Side-chain swaps in a minibinder against an Enterococcus PHP domain-containing protein

The target was a PHP domain-containing protein from Enterococcus, with the sequence: MKADLHVHSCYSNGFFHPKKLLSLATAQEINHLAIVDHHTFAGIEAVKEVFFESPVNLIEGIEISAFDLKRQKHVRILGYNLSNRSYIKQLCRPLLHFQTNQTLFKLKKLQAEGYHLKEEELWKEAEKATALYPCHLYRLLKKKRLWYTDGPYVLSKTYDSRRSF

The starting 70-residue minibinder was: QEELYNVVVVEYEDDKGKISVVRAVYKKEKDKNKYVKKKKKKYGDRFKVLKEVKMTKKQFEQSIMDIIYN

All structures were computed, and every verdict on binding came from a prediction of the interface, not a measurement.

The first variant, S20T with I68A, fell far behind its parent (the best design so far) in the prediction. Binder S20, on strand 2, had no lasting contact, but I68, on helix 2, nestled against target P134, L137, Y138 and L141. The variant could not be placed reliably, plausibly because alanine left that hydrophobic patch uncovered.

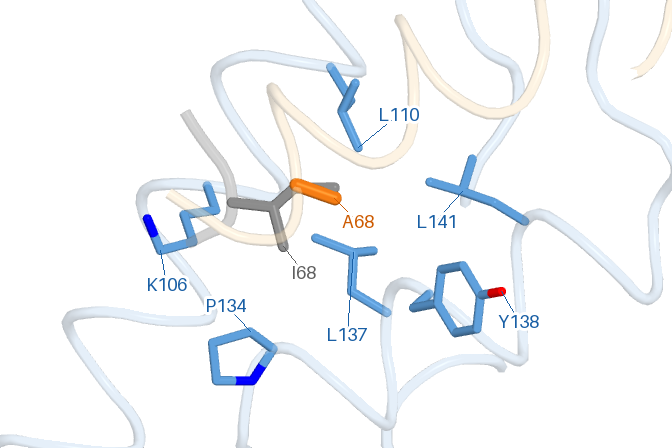
I68A, with the old side chain gray, the new one orange, and target residues including P134, L137, Y138 and L141 blue. Throughout, dashed lines are the polar contacts of just the one model drawn; the discussion ignores those that don't recur across predictions.

With R23H and E61S, computed binding dropped sharply and no dependable pose emerged. Binder R23, on strand 2, had formed a salt bridge with target E113 and hydrogen bonds with Y115 and S156, while E61, on helix 2, had no steady partner. Histidine, shorter and mostly uncharged, probably could not sustain the salt bridge.

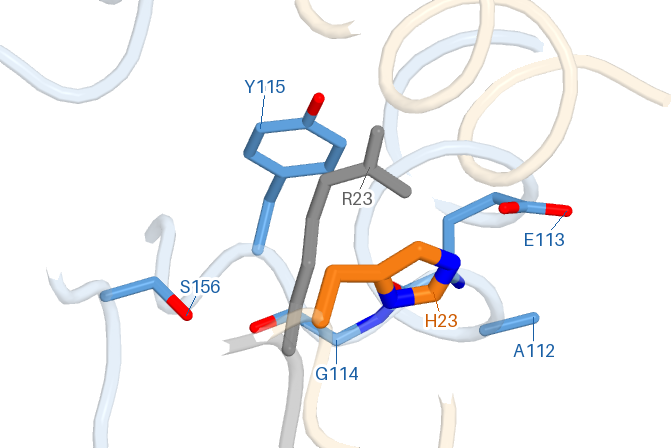
R23H overlaid on the parent's pose, with target E113, Y115 and S156.

Pairing V21Q with K57Y made the modelled interface deteriorate badly, leaving the pose uncertain. Binder V21, on strand 2, had only grazed the target around G114, whereas K57, on helix 2, had paired with target D150. Tyrosine gave up that charge, though either swap could have been responsible.

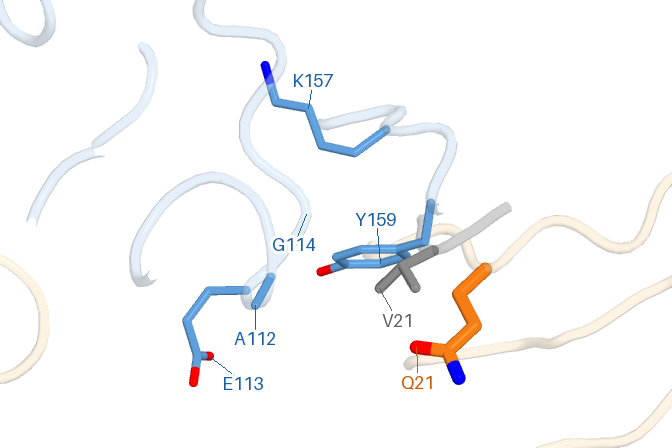
V21Q near target A112, E113 and G114.

V21I with N70Y came out far behind in the prediction, without a trustworthy pose. Binder V21 and the terminal N70 had both made only glancing contacts, the latter with target K106, which did not explain so large a loss.

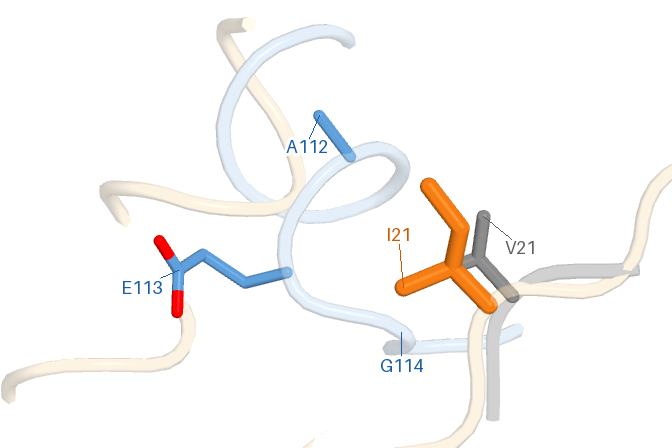
V21I superimposed on the parent's pose, beside target A112, E113 and G114.

Computed binding went down steeply for K18V with I68Q, and the binder's placement was unresolved. Its K18, on strand 2, had held no regular contact. Polar glutamine at 68 likely suited the target's hydrophobic patch poorly, although, like alanine, it was not tested alone.

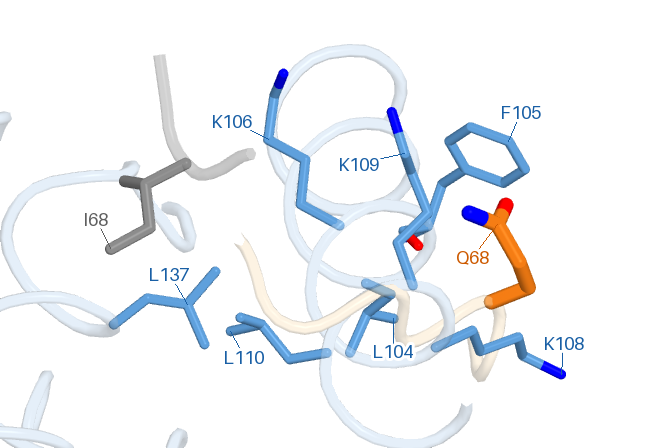
I68Q laid onto the parent's pose, near target K106, L110 and L137.

V9A and A24L together gave a much poorer modelled interface and no reliable pose. Binder V9, on strand 1, had brushed target E113, and A24, on strand 2, had skimmed target L155 and S156. Leucine may have crowded that stretch, but such faint contacts left the cause open.

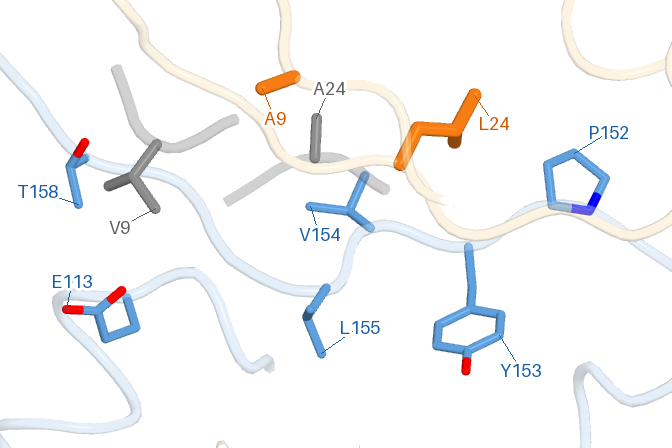
A24L and V9A, with target E113, V154 and L155.

The variant carrying R23L and F60L trailed far behind in the prediction and could not be positioned with confidence. Leucine at 23 could offer target E113 no charge, and leucine at 60 removed the helix 2 ring that had rested on target W147. Either loss might have mattered.

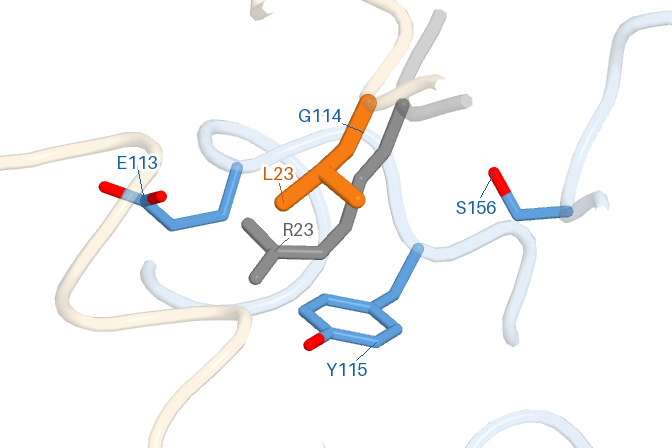
R23L overlaid on the parent's pose, with target E113, G114 and Y115.

K18S with V22Y left computed binding about level. Binder position 18 stayed out of contact. On strand 2, V22 had only grazed the target, whereas Y22 lay against target H116 and Y159 and hydrogen-bonded to the latter's backbone. The pose shifted and binder E61 and M65 gained contacts, yet the parent was kept.

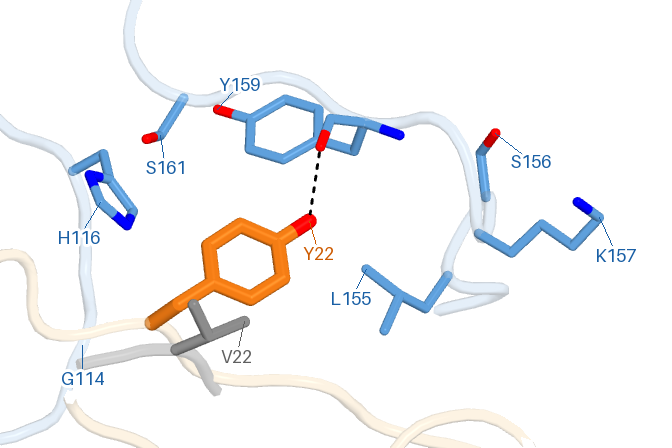
V22Y beside target H116 and Y159.

For V22A with Y69W, the modelled interface was essentially unchanged. Binder A22 settled against target S156, and W69, on helix 2, kept tyrosine's contact with target P134 while reaching C135. Strand 2 also gained backbone hydrogen bonds to target Y153 and L155. The added contacts brought no predicted advantage, and neither swap was retained.

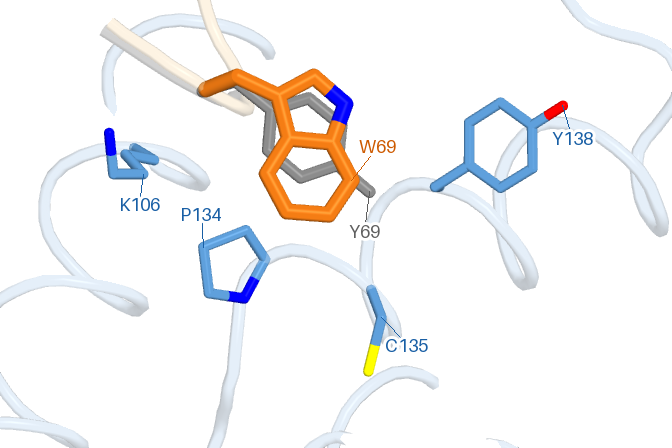
Y69W next to target P134 and C135.

Combining R23I and Y69S sent computed binding far down, with no credible pose. The binder gave up both the ring that had touched target P134 and the charge facing target E113. Every replacement of R23 had now accompanied a large loss, suggesting a need for arginine, though each came with a second swap.

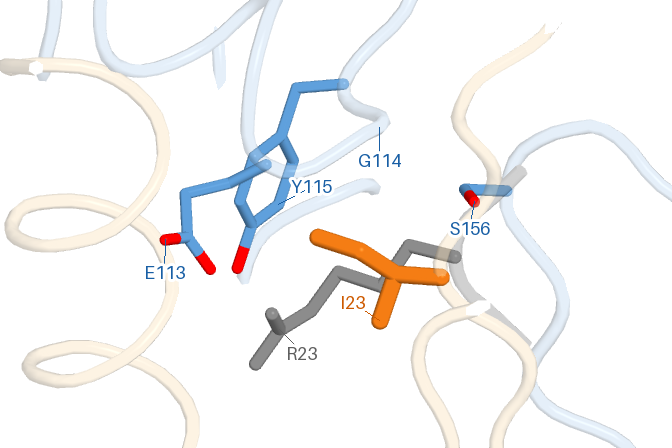
R23I superimposed on the parent's pose, with target E113 and Y115.

I67L alone came out behind in the prediction, its pose in doubt. Binder I67, on helix 2, had fitted against target K109 and L110. Since leucine is just as large and hydrophobic, the branching of the side chain appeared to matter.

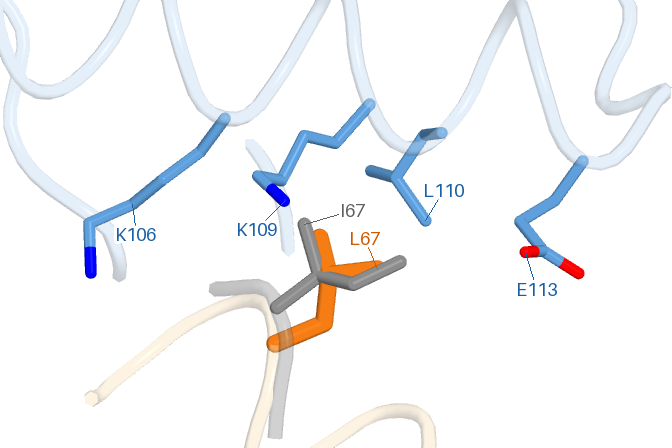
I67L beside target K109 and L110.

The modelled interface deteriorated with Y35G and I67Y, and the pose was unsettled. Tyrosine at 67, like leucine, presumably fitted target K109 and L110 less well than isoleucine. Binder Y35 had no steady target contact, but glycine there could have loosened helix 1.

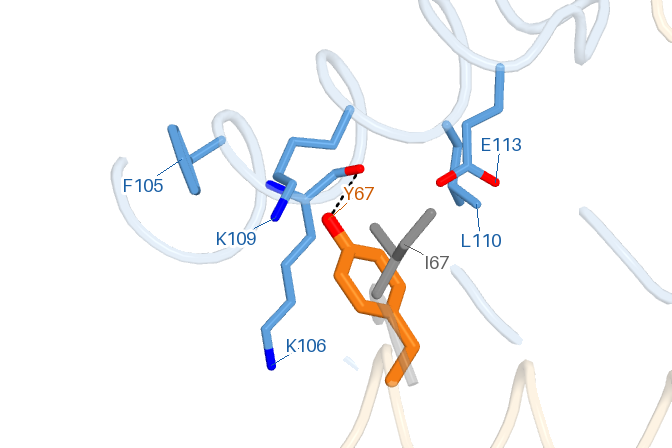
I67Y near target F105, K109 and L110.

Y69N by itself lowered computed binding and yielded no firm placement. The small amide apparently failed to make up for the contact between the binder's tyrosine ring and target P134.

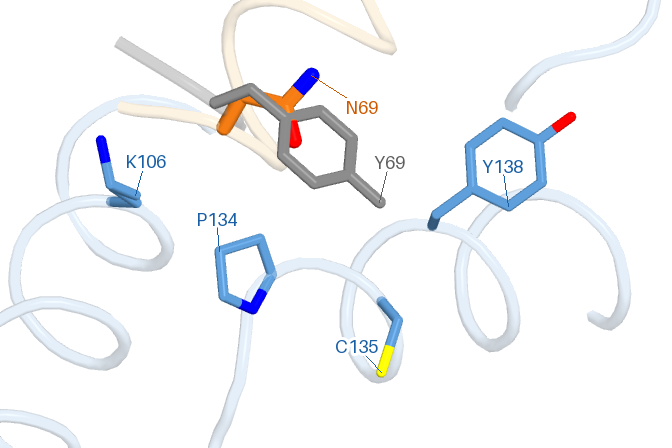
Y69N laid onto the parent's pose, with target P134, C135 and Y138.

Y26E with E61D roughly tied with the parent in the prediction and was not kept. Binder position 26, on strand 2, lost its contact with target L155. In a shifted pose, binder D61 touched target Y148 and hydrogen-bonded to the backbone of Y148 and T149, which may have offset the loss.

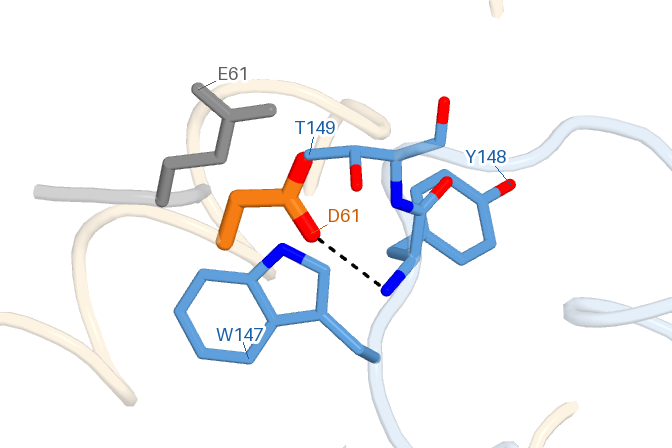
E61D beside target W147, Y148 and T149.

Y5Q with I64D drove computed binding down heavily, and no convincing pose remained. Binder Y5, on strand 1, had no lasting contact, while I64, on helix 2, had lain against target Y115 and W147. Burying a carboxylate against those rings was the likelier cause.

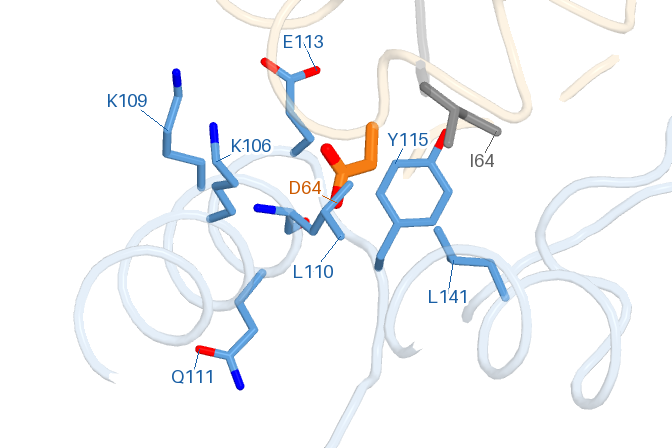
I64D overlaid on the parent's pose, near target L110, Y115 and L141.

With F60Y and M65I, both on helix 2, the modelled interface improved. Binder position 60 exchanged its contact with target W147 for a hydrogen bond to target Y115, while position 65 moved from target Y138 to W147. The pair may have added a polar link while keeping the tryptophan covered, though neither swap could be credited alone. This variant became the parent.

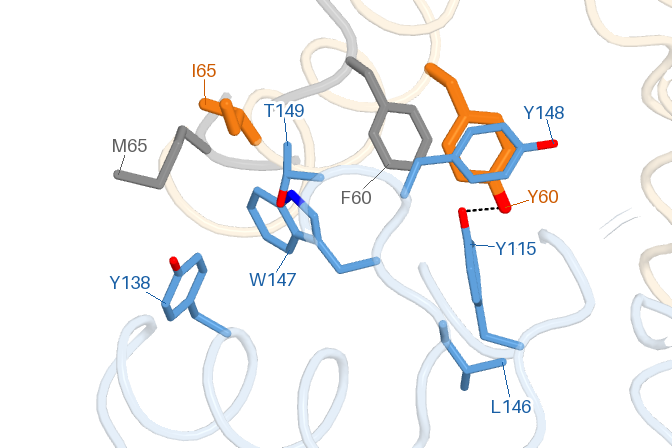
F60Y and M65I with target Y115, Y138 and W147.

Adding V22S raised computed binding and was carried forward. Where binder V22 had skimmed target G114, serine hydrogen-bonded to target H116, and as the pose shifted, binder E61 met target Y148. A small hydroxyl seemed to suit this site, since alanine and tyrosine, each in a paired swap, had brought no gain.

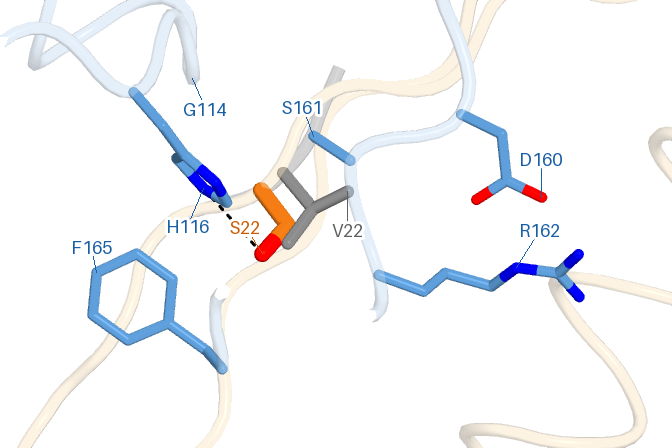
V22S near target G114 and H116.

Y60Q with Y69D came out far ahead in the prediction and was adopted. Binder Q60 gave up the hydrogen bond to target Y115 to lie against and hydrogen-bond with target Y148. Binder D69 left target P134 and engaged Y138 in the same two ways, while binder I68 contacted P134 in the shifted pose. Aspartate's charge may have offered what asparagine had lacked, but the parent differed and Q60 arrived with it, so the credit could not be divided.

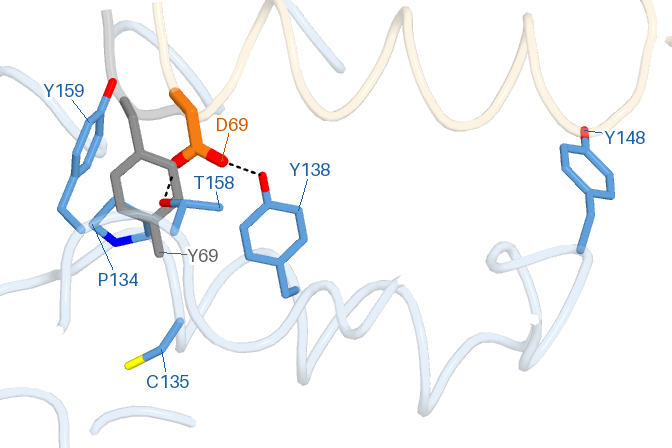
Y69D near target P134 and Y138.

That variant was the best overall, with a confidently modelled interface and predicted binding far above the start. It carried V22S, F60Q, M65I and Y69D: QEELYNVVVVEYEDDKGKISVSRAVYKKEKDKNKYVKKKKKKYGDRFKVLKEVKMTKKQQEQSIIDIIDN

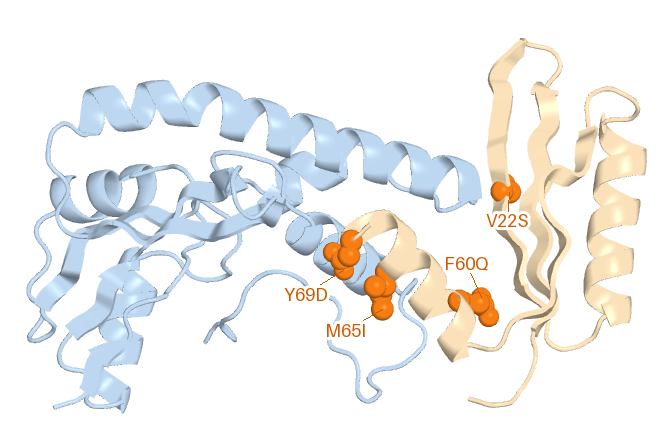
The final complex, with the target pale blue, the binder pale orange and side chains differing from the start as orange spheres.

Against this target, the predictions favored a hydrophobic face on binder helix 2: I64 against target Y115, I67 against K109 and L110, and I68 against L110, P134, L137 and Y138. On binder strand 2, they favored arginine at 23, which joined binder K51 in pairing with target E113, and serine at 22 to hydrogen-bond with target H116. Around the hydrophobic face, they favored hydrogen-bonding side chains, with binder Q60 and E61 engaging target Y148 and T149, and D69 engaging Y138. Binder I65 was retained but ended without a steady contact.

The predictions argued against leucine at binder position 67 and asparagine at 69, each tested alone. Less certainly, because the swaps were paired, they discouraged replacing R23, placing a charge at 64, or putting a small or polar residue at 68.